# Recognition of a YlbF family regulator by an antibody Fv

The surface that this antibody Fv covered on its target, a YlbF family regulator from Bacillota, was largely helical. Two stretches distant in sequence contributed tyrosines and aliphatic side chains, interspersed with asparagines, lysines and many acidic residues.

Target sequence: MKQLNHSLDYAKKINDYLLNLEVIKEYQKYEKIIHQDNKIIELEAKIKAYQKKIVNQKANQDENVVETIEEYQKIKNDFENHPIVVNYLYLKEEVDEILQSITSYINGQLLK

Starting Fv: VH: EVTLKESGPALVKPTQTLTLTCTFSGFSLSRRGIGVGWIRQPPGKALEWLANIWSTDPKYYNPSLKNRLTISKDTSKNQVVLTMTNMDPVDTATYYCARIIYKGFDVWGQGTMVTVSS VL: DIQMTQSPSSLSASVGDRVTITCLASEDIGLMLAWYQQKPGKAPKLLIYAADTLKSGVPSRFSGSGSGTDYTLTISSLQPEDFATYYCQQYYRGLLTFGGGTKVEIK

Here is the predicted structure of the unmutated complex.
């Protein structure tokens, strides 16, 4: 019990350090922006609607599914290249790299 | 350290095609979310965005100039090239290339002055 | 595309003054706004991105605020090195636009 509570105190210190990093703050800001942006929400809804339509068209052997897939791919490309989405994914990768480097360092020291 | 440098002719005659090369170091266009853009500034006037190219190869052009602009990249050489056709004296400006990421245009080249005259 | 209307186009101020520059977007730009400082003969420098985040190394007298379509750059106590032209720029859409600039001059 005492050793676990001590370890959690150090984990909190690491978390406090991370939360003060510029890239972590930017990631948190973009995460809020992406989930609240009406344009992104609309694009996500369109993507989901096309996915459902494609599944139904395939189940019914609808030959129009090829055209629907082409329209879907265009909308999916617009979403993935939207500046908010691109910036969010960039920051997410930066954050993931930081977290992985910490984990890798700790694991490397413990397994020596 | 991230750096960008513009190169190309200082003098172009009207109707000719301008080709500018941006050579950069300290980053590559191999990662999603990184791009290079071109911005110009006529003497004493405001900044005007021209074009962007992103690492995943979406290209965007200023709508008022898009029929005159072509942007391309050579990832292996760390270069981005802008071509602008049918140059006119009103296109006389300093031309900048700059990196764009989630921070906007966070690093700029020094700029190159292009004069269009007979 | 998104029009950016920046005001004023110029202003005169003294060292120590509080300076406010505004930027209006023609539609909601989701906080995707940058501010740049440009001195004569130099390339622009990024000051603020994501509407209110100072780039590393930028003095704390600079601040950004706003949301939606309305954004503001504030210099709390103008210094001699702050006399420059300031530009806002949206990067919310793939088609980028700059404001017309605000020249800050010594009074």
């Amino acid at each position: 019990m005492k050793q676990l509570n001590h370890s959690l105190d150090y984990a909190k210190k690491i978390n406090d350090y991370l939360l003060n990093l510029e890239v972590i703050k930017e990631y948190q800001k973009y995460e809020k922006i992406i989930h609240q942006d009406n344009k992104i929400i609309e694009l996500e809804a369109k993507i989901k609607a096309y996915q459902k339509k494609i599944v139904n068209q395939k189940a019914n052997q609808d030959e129009n599914v090829v055209e629907t897939i082409e329209e879907y791919q265009k909308i999916k490309n617009d979403f993935e290249n939207h500046p908010i989405v691109v910036n969010y994914l960039y920051l997410k990768e930066e954050v993931d790299e930081i977290l992985q480097s910490i984990t890798s360092y700790i694991n490397g020291q413990l397994l020596k | 350290e991230v750096t960008l440098k513009e190169s190309g002719p200082a003098l172009v005659k009207p109707t000719q095609t301008l080709t500018l090369t941006c050579t950069f170091s300290g980053f590559s266009l191999s990662r999603r979310g990184i791009g290079v853009g071109w911005i110009r500034q006529p003497p004493g006037k405001a900044l005007e965005w021209l074009a962007n190219i992103w690492s995943t190869d979406p290209k965007y052009y200023n709508p008022s100039l898009k029929n005159r602009l072509t942007i391309s990249k050579d990832t292996s050489k760390n270069q981005v090239v802008l071509t602008m056709t049918n140059m006119d004296p009103v296109d006389t400006a300093t031309y900048y290339c700059a990196r764009i990421i989630y921070k906007g245009f966070d690093v700029w080249g020094q700029g190159t002055m292009v004069t269009v005259s007979s | 595309d998104i029009q950016m209307t920046q005001s004023p186009s110029s202003l005169s101020a003294s060292v120590g003054d509080r300076v406010t520059i505004t930027c209006l977007a023609s539609e909601d730009i989701g906080l995707m706004l940058a501010w740049y400082q440009q001195k004569p003969g130099k390339a622009p420098k990024l000051l603020i991105y994501a509407a209110d985040t100072l780039k590393s190394g930028v003095p704390s007298r600079f601040s950004g605020s706003g949301s939606g379509t309305d954004y503001t750059l504030t210099i709390s106590s103008l210094q001699p090195e702050d006399f420059a032209t300031y530009y806002c720029q949206q990067y919310y859409r793939g088609l980028l636009t700059f404001g017309g600039g605000t020249k800050v001059e010594i009074k």

All structures, and all gains, losses and ties in binding, were computed rather than measured. Binder residues carry the prefix H: for the heavy chain or L: for the light chain, and target residues carry none. Numbering is sequential along each chain and follows no antibody convention.

In the starting model, H:Tyr102 of CDR-H3 lay against Glu26, Tyr30, Asn87, Tyr90 and Leu91, while H:Arg31 of CDR-H1 paired with Glu93 and Glu94. The light chain met Glu26 and Lys29 through CDR-L2, and Ile33, Asp37 and Ile84 through CDR-L1 and CDR-L3. Each mutant was made from, and compared with, the parent sequence, meaning the best design up to that point.

## L:G94N

Judged against the starting sequence, L:G94N conferred greatly improved predicted binding. The glycine in CDR-L3 had only grazed Pro83. Asparagine rested against that proline and formed a hydrogen bond to the backbone of Asn81, so the gain probably came from placing an amide beside a previously unused piece of target main chain. This mutant became the parent sequence.

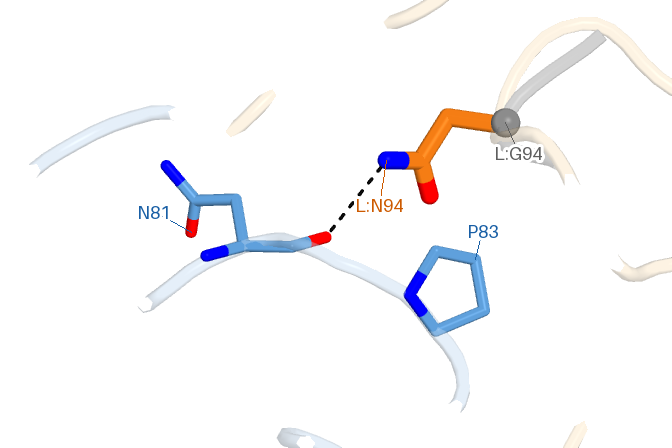
L:G94N beside Asn81 and Pro83, with the old side chain in gray, the new one in orange and target residues in blue. These views use one predicted model apiece and draw its polar contacts as dashes; the discussion ignores those that don't recur across predictions.

## H:R31S and H:Y102F

The H:R31S/H:Y102F mutant was predicted to bind less avidly than the parent sequence. H:Arg31 had formed salt bridges with Glu93, Glu94 and Glu97 and a hydrogen bond to the Tyr90 backbone, whereas serine scarcely reached Tyr90. H:Phe102 preserved the ring packing but lacked the hydroxyl needed to bond to Glu26, and L:Ala50 lost its backbone hydrogen bond to Lys29. Either substitution could have been costly, and neither was kept.

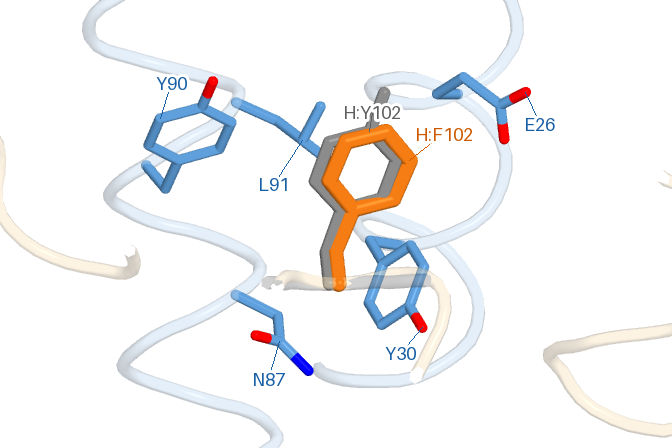
H:Y102F among Glu26, Tyr30, Asn87, Tyr90 and Leu91.

## H:R31K

With H:R31K, the modeled grip on the target neither tightened nor loosened appreciably. Lysine gave up the Glu93 salt bridge and the bond to the Tyr90 backbone, but still lay on Tyr90 and paired with Glu94 and Glu97. Next door, H:Arg32 gained a hydrogen bond to the Glu80 backbone. Either long, positive side chain apparently suited this acidic patch, and the parent sequence kept its arginine.

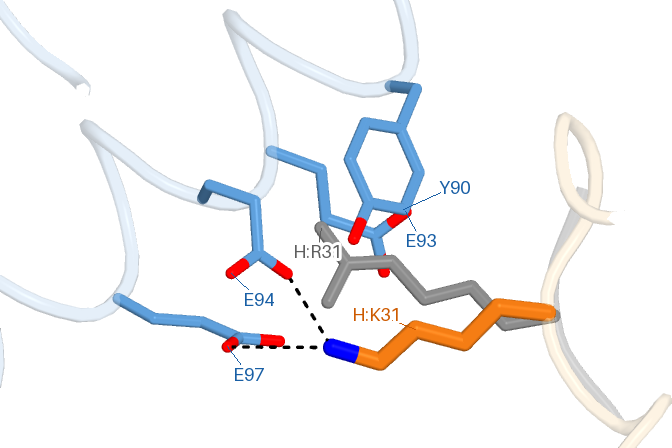
H:R31K with Tyr90, Glu93, Glu94 and Glu97.

## L:Y49N and L:N94Q

Modeling suggested that, with L:Y49N and L:N94Q, the binder roughly retained its affinity. Asparagine at framework position L:49 hydrogen-bonded to Glu26 as tyrosine had, and L:Gln94 reproduced the contacts with Pro83 and the Asn81 backbone. Elsewhere, H:Tyr102 lost its bond to Glu26 while H:Arg32 gained one to the Glu80 backbone. Conserved bonding at the substituted sites plausibly explained the tie, and the parent sequence stood.

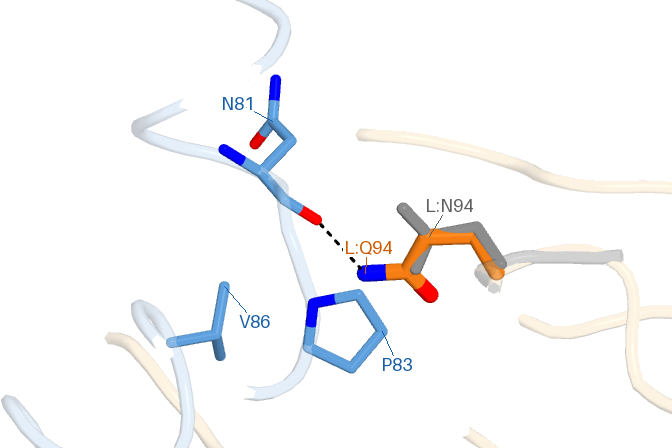
L:N94Q near Asn81, Pro83 and Val86.

## H:G33S

Relative to the parent sequence, H:G33S sharply diminished predicted binding. The CDR-H1 glycine had made only slight contact with Val86 and Tyr90, whereas serine bonded to the Val86 backbone and pressed against Tyr90. However, H:Arg31 lost its bond to the Tyr90 backbone and its packing against Tyr90 and Glu94. Even a small side chain here seemed to displace a more valuable neighbor, and glycine was retained.

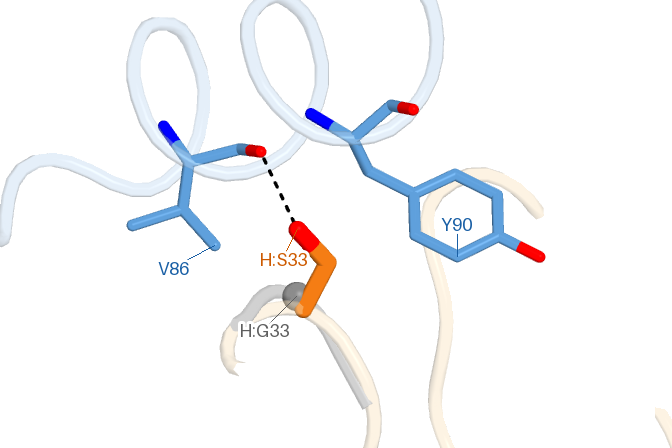
H:G33S beside Val86 and Tyr90.

## H:Y102P

The H:Y102P mutant was expected to bind far less avidly than the parent sequence and was dropped. No reliable model of its complex emerged. Tyrosine had spanned both stretches of the target, bonding to Glu26 and, through its own backbone, to Tyr30. Proline lacks the aromatic ring, the hydroxyl and the backbone NH, and it constrains the loop, any of which might have mattered.

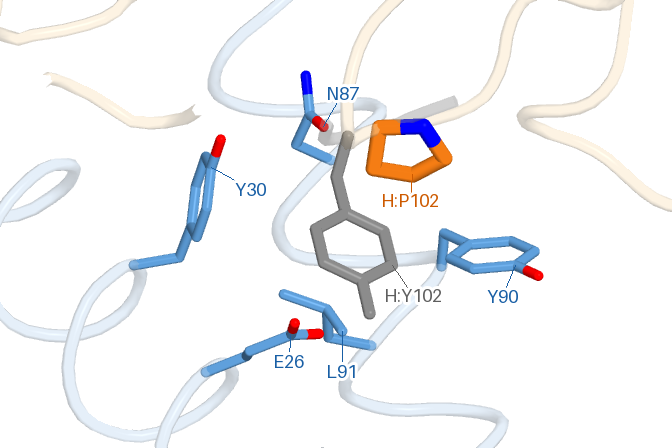
H:Y102P with Glu26, Tyr30, Asn87, Tyr90 and Leu91.

## H:P58G and L:N94G

The computed grip of the H:P58G/L:N94G mutant loosened greatly, and the Fv could not be placed on the target with confidence. Returning L:94 to glycine removed the side chain that had engaged Asn81 and Pro83, a likely cost given the earlier result at that position. H:Pro58 in CDR-H2 had only brushed Asn81, although its replacement may have made the loop more flexible. The pair was discarded.

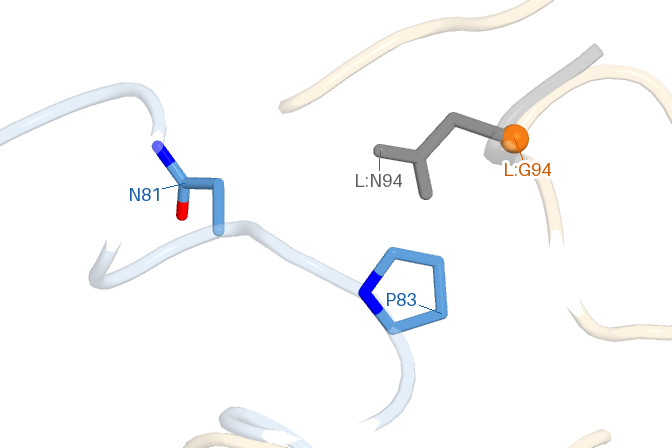
L:N94G beside Asn81 and Pro83.

## L:Y49R

Modeling suggested that, upon L:Y49R, the binder lost much of its affinity. Tyrosine had hydrogen-bonded to Glu26, and arginine might have seemed a natural partner for that acid, but no dependable complex was obtained to show what it did. Since asparagine had been tolerated in a double mutant, loss of the ring was an unlikely explanation. Arginine's length, or its charge in the vicinity of Lys29, may have been responsible. Tyrosine stayed.

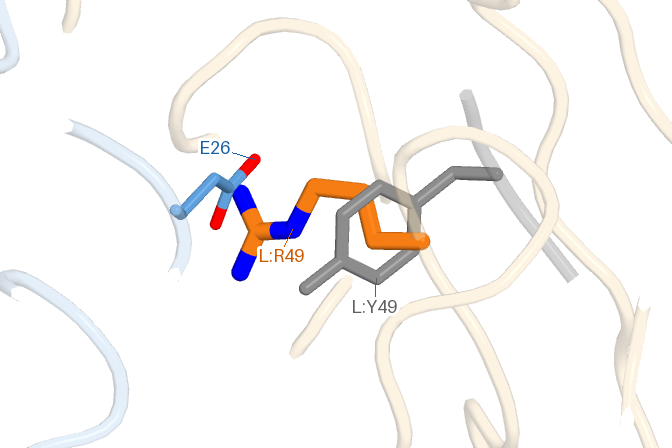
L:Y49R with Glu26.

## H:P58N and L:G30S

Judged against the parent sequence, H:P58N with L:G30S conferred improved predicted binding. Both turned marginal contacts into hydrogen bonds, H:Asn58 with Asn81 and L:Ser30, in CDR-L1, with Asp37. H:Arg32 also gained bonds to Asn81 and the Glu80 backbone, while L:Met32 shifted its packing from Ile33 to Pro83. Small polar groups appeared to suit these polar sites, although their separate contributions were unresolved. Both substitutions entered the parent sequence.

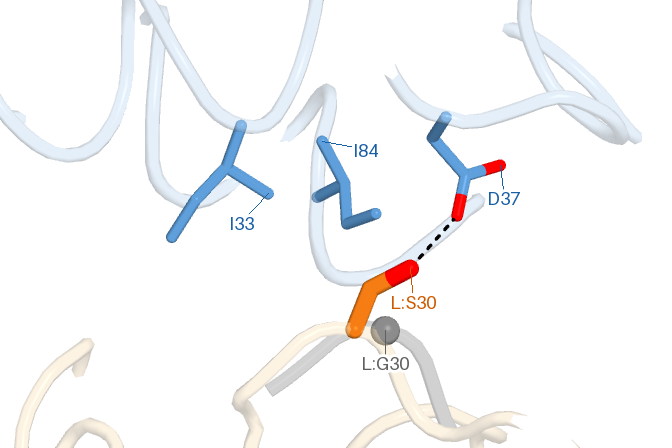
L:G30S near Ile33, Asp37 and Ile84.

## L:S30H

The L:S30H mutant was predicted to bind less avidly than the new parent sequence. Histidine leaned against Asp37 without making serine's hydrogen bond, and L:Tyr92 lost its packing on the same aspartate. The site seemed better served by a compact donor than by a ring, and serine was kept.

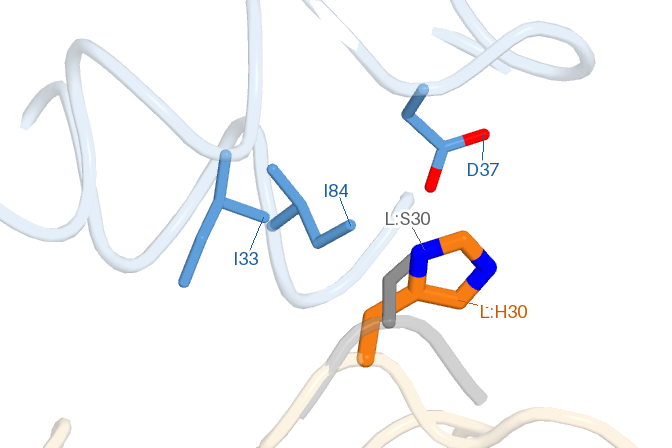
L:S30H near Ile33, Asp37 and Ile84.

## L:R93D and L:N94F

The modeled grip of the L:R93D/L:N94F mutant loosened. Position L:93 remained at the fringe of Pro83 despite its reversed charge. L:Phe94 spread across Asn81, His82 and Pro83 but could not hydrogen-bond to the Asn81 backbone. Broader packing, even with a new bond from L:Tyr91 to Tyr30, apparently did not compensate, although the added negative charge near an acidic surface may have shared the blame. Neither substitution was carried forward.

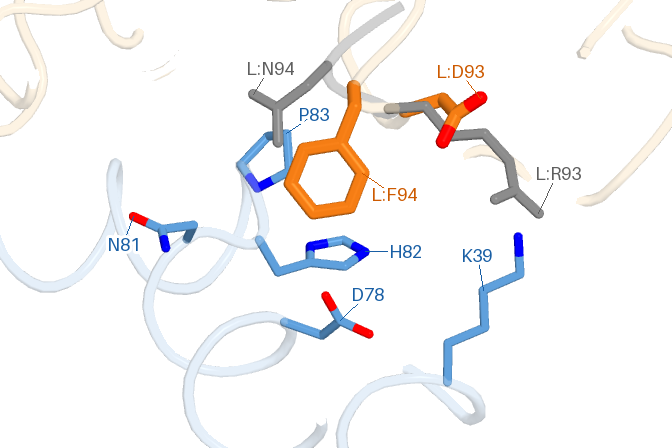
L:N94F and L:R93D with Lys39, Asp78, Asn81, His82 and Pro83.

## H:Y60F, L:E27D, L:S30F and L:L31K

Modeling indicated that, upon H:Y60F, L:E27D, L:S30F and L:L31K, the binder lost a great deal of affinity. Its bound arrangement was uncertain, leaving only the old contacts as clues. H:Tyr60 had hardly met Asn81 and L:Glu27 had no consistent partner, but L:Ser30 had bonded to Asp37 and L:Leu31 had covered Ile33. A bulky nonpolar ring facing the acid and a charge facing the isoleucine were therefore the likelier problems. The set was rejected.

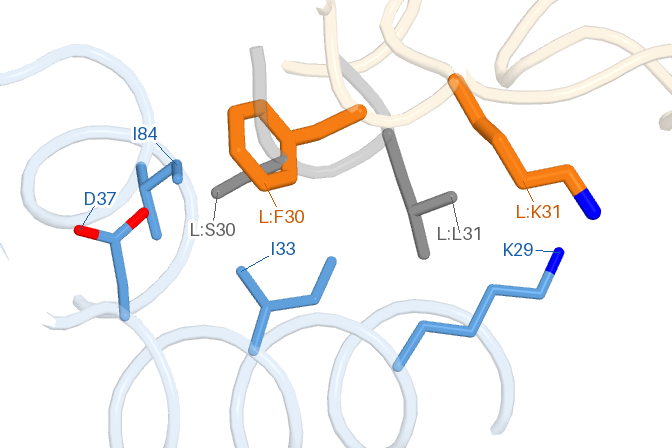
L:S30F and L:L31K with Lys29, Ile33, Asp37 and Ile84.

## H:R31H and L:Y92L

Compared with the parent sequence, H:R31H with L:Y92L conferred greatly diminished predicted binding and gave no trustworthy complex. Histidine, shorter and mostly uncharged, was unlikely to maintain arginine's salt bridges with Glu93 and Glu94. Leucine could not replace the hydrogen bond from L:Tyr92 to Asp37 and may have fitted less well against His82 and Ile84. These effects could not be separated, and both original residues were retained.

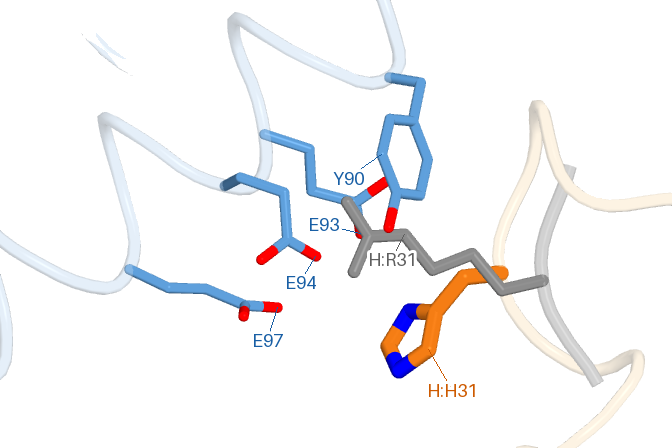
H:R31H with Tyr90, Glu93, Glu94 and Glu97.

## H:Y102R and L:N94G

The H:Y102R/L:N94G mutant was expected to bind far less avidly than the parent sequence, and it too lacked a well-defined binding mode. It exchanged the ring that had lain among Tyr30, Tyr90 and Leu91 for a flexible, charged chain, and removed the amide that had reached Asn81. Both chains probably lost a foothold, and the mutant was set aside.

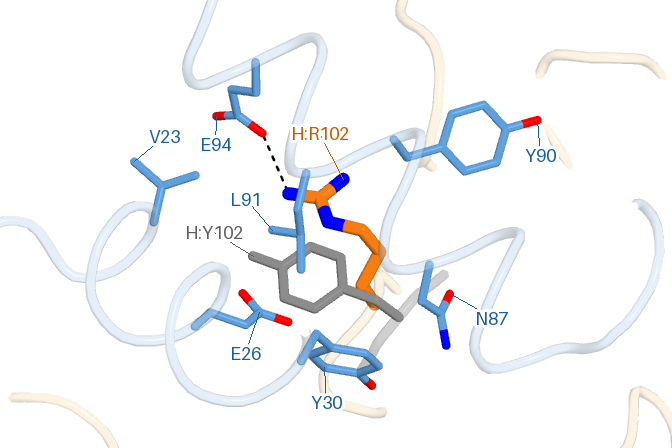
H:Y102R with Val23, Glu26, Tyr30, Asn87, Tyr90, Leu91 and Glu94.

## H:R31Q, L:L31I, L:Y91V and L:R93V

With H:R31Q, L:L31I, L:Y91V and L:R93V, the computed grip loosened. H:Gln31 made no persistent contact where arginine had held Tyr90, Glu93 and Glu94. L:Ile31 kept Ile33 and added Lys29, while the valines, like their predecessors, touched the target only lightly. Hydrogen bonds also disappeared between H:Arg32 and Asn81, the H:Tyr102 backbone and Tyr30, and L:Tyr49 and Glu26. Loss of the charge at H:31 was a plausible but unproven cause, and the parent sequence was unchanged.

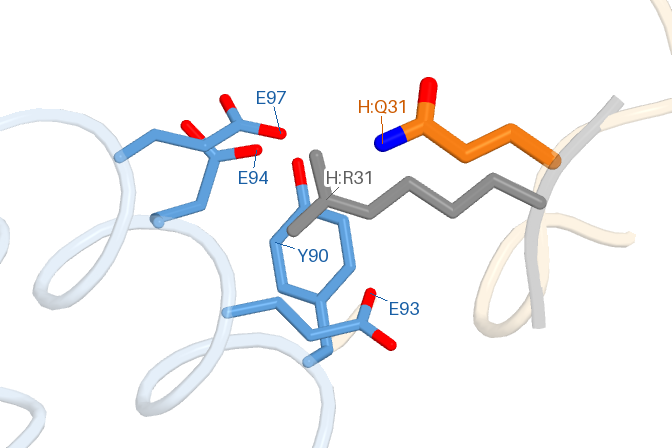
H:R31Q with Tyr90, Glu93, Glu94 and Glu97.

## L:M32V, L:D52S, L:T53N and L:R93T

Modeling suggested that, upon L:M32V, L:D52S, L:T53N and L:R93T, the binder gained affinity. L:Val32 kept methionine's packing with Ile84 but not with Tyr30 or Pro83. L:Ser52 replaced a salt bridge to Lys29 with a hydrogen bond, L:Asn53 bonded to that lysine as threonine had, and L:Thr93 stayed peripheral. H:Arg31 gained a further bond to Tyr90, while H:Tyr102 lost its packing with Tyr30. These contacts did not readily explain the improvement, and all four substitutions were carried forward together.

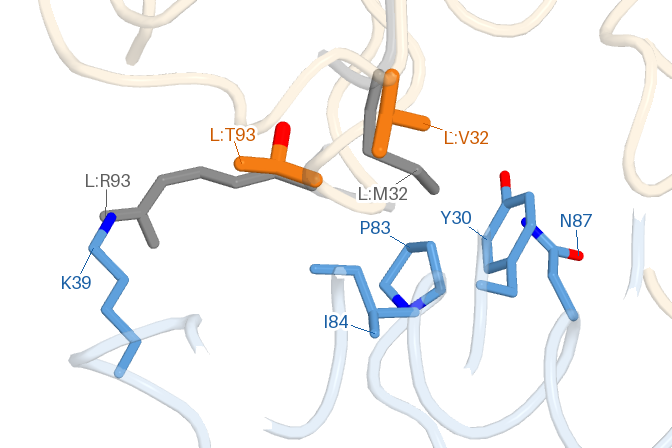
L:M32V and L:R93T with Tyr30, Lys39, Pro83, Ile84 and Asn87.

## H:K103E, L:N53S, L:Y91H and L:Y92F

Judged against the updated parent sequence, H:K103E, L:N53S, L:Y91H and L:Y92F together diminished predicted binding. L:Phe92 still lay on His82 and Ile84 but lost tyrosine's bond to Asp37 and its packing with Asp37 and Lys39. L:Ser53 bonded to Glu26 as well as Lys29, and L:91 remained marginal. H:Glu103 lost lysine's faint contact with Glu26, and both H:Tyr102 and L:Tyr49 lost their hydrogen bonds to that residue. The missing hydroxyl and the charge reversal near Glu26 were both plausible costs, and the set was not adopted.

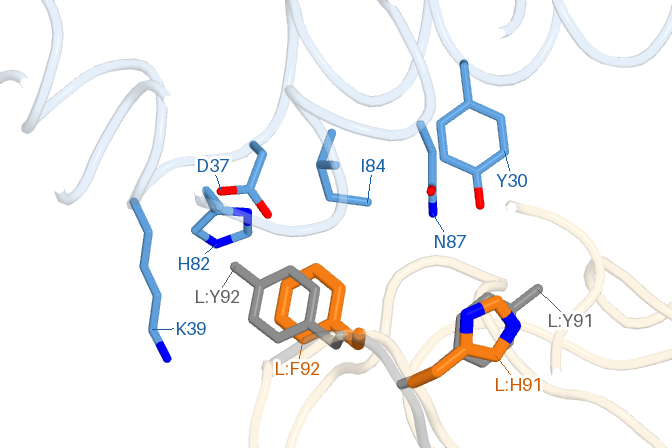
L:Y92F and L:Y91H with Tyr30, Asp37, Lys39, His82, Ile84 and Asn87.

## L:S52M

The L:S52M mutant was predicted to bind less avidly than the parent sequence. Serine had hydrogen-bonded to Lys29, whereas methionine found no stable partner, and L:Ala50 lost both its backbone bond and its packing with that lysine. New contacts, including a salt bridge from H:Arg31 to Glu97, evidently did not make up the difference. Lys29 seemed to need a polar partner here, and serine was retained.

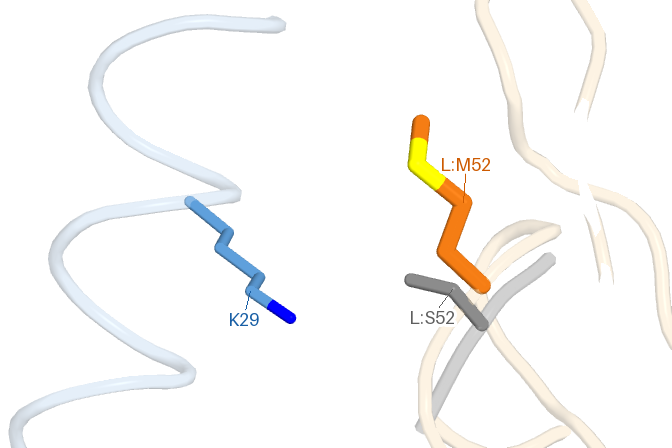
L:S52M beside Lys29.

## The resulting Fv

The best design was the mutant that introduced L:M32V, L:D52S, L:T53N and L:R93T, having inherited L:G94N, H:P58N and L:G30S. Its predicted binding was far better than that of the starting Fv, and its interface was modeled with confidence.

Final sequence: VH: EVTLKESGPALVKPTQTLTLTCTFSGFSLSRRGIGVGWIRQPPGKALEWLANIWSTDNKYYNPSLKNRLTISKDTSKNQVVLTMTNMDPVDTATYYCARIIYKGFDVWGQGTMVTVSS VL: DIQMTQSPSSLSASVGDRVTITCLASEDISLVLAWYQQKPGKAPKLLIYAASNLKSGVPSRFSGSGSGTDYTLTISSLQPEDFATYYCQQYYTNLLTFGGGTKVEIK

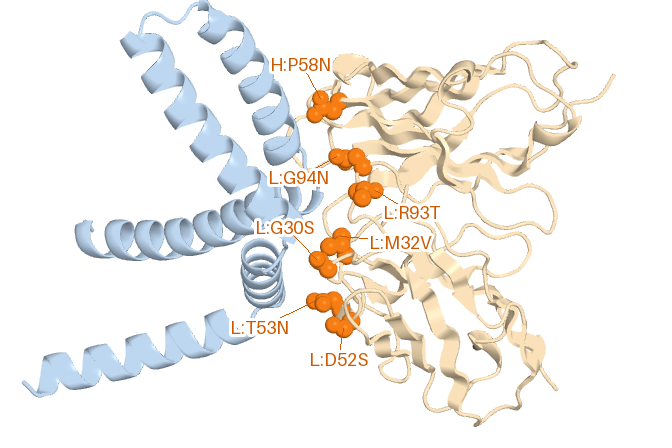
The whole final complex, with the target in pale blue, the binder in pale orange and side chains that differ from the start as orange spheres.

## What the target asked of a binder

On the heavy chain, the predictions favored tyrosine at H:102, with its ring against Asn87, Tyr90 and Leu91 and a hydrogen bond to Glu26. They also favored a long, positive side chain at H:31, arginine or lysine, facing the glutamates around Glu94. On the light chain, an amide at L:94 that reached the Asn81 backbone gave the only gain traceable to a single substitution.

Around these positions, the favored designs used small polar side chains: H:Asn58 for Asn81, L:Ser30 for Asp37, and L:Ser52 and L:Asn53 for Lys29. Aliphatic residues at L:31 and L:32 covered Ile33 and Ile84, L:Tyr92 combined ring packing with a bond to Asp37, and a neutral donor at L:49 met Glu26. Much of this evidence came from combined substitutions and was correspondingly less certain.

The predictions argued against replacing H:Gly33 even with serine, and against proline at H:102, arginine at L:49, and bulkier residues in place of L:Ser30 or L:Ser52. Mutants that removed the positive charge at H:31 or the tyrosine at H:102 or L:92 also fared worse in every combination tried. New contacts alone did not ensure better predicted binding, particularly when they came at the expense of an existing hydrogen bond.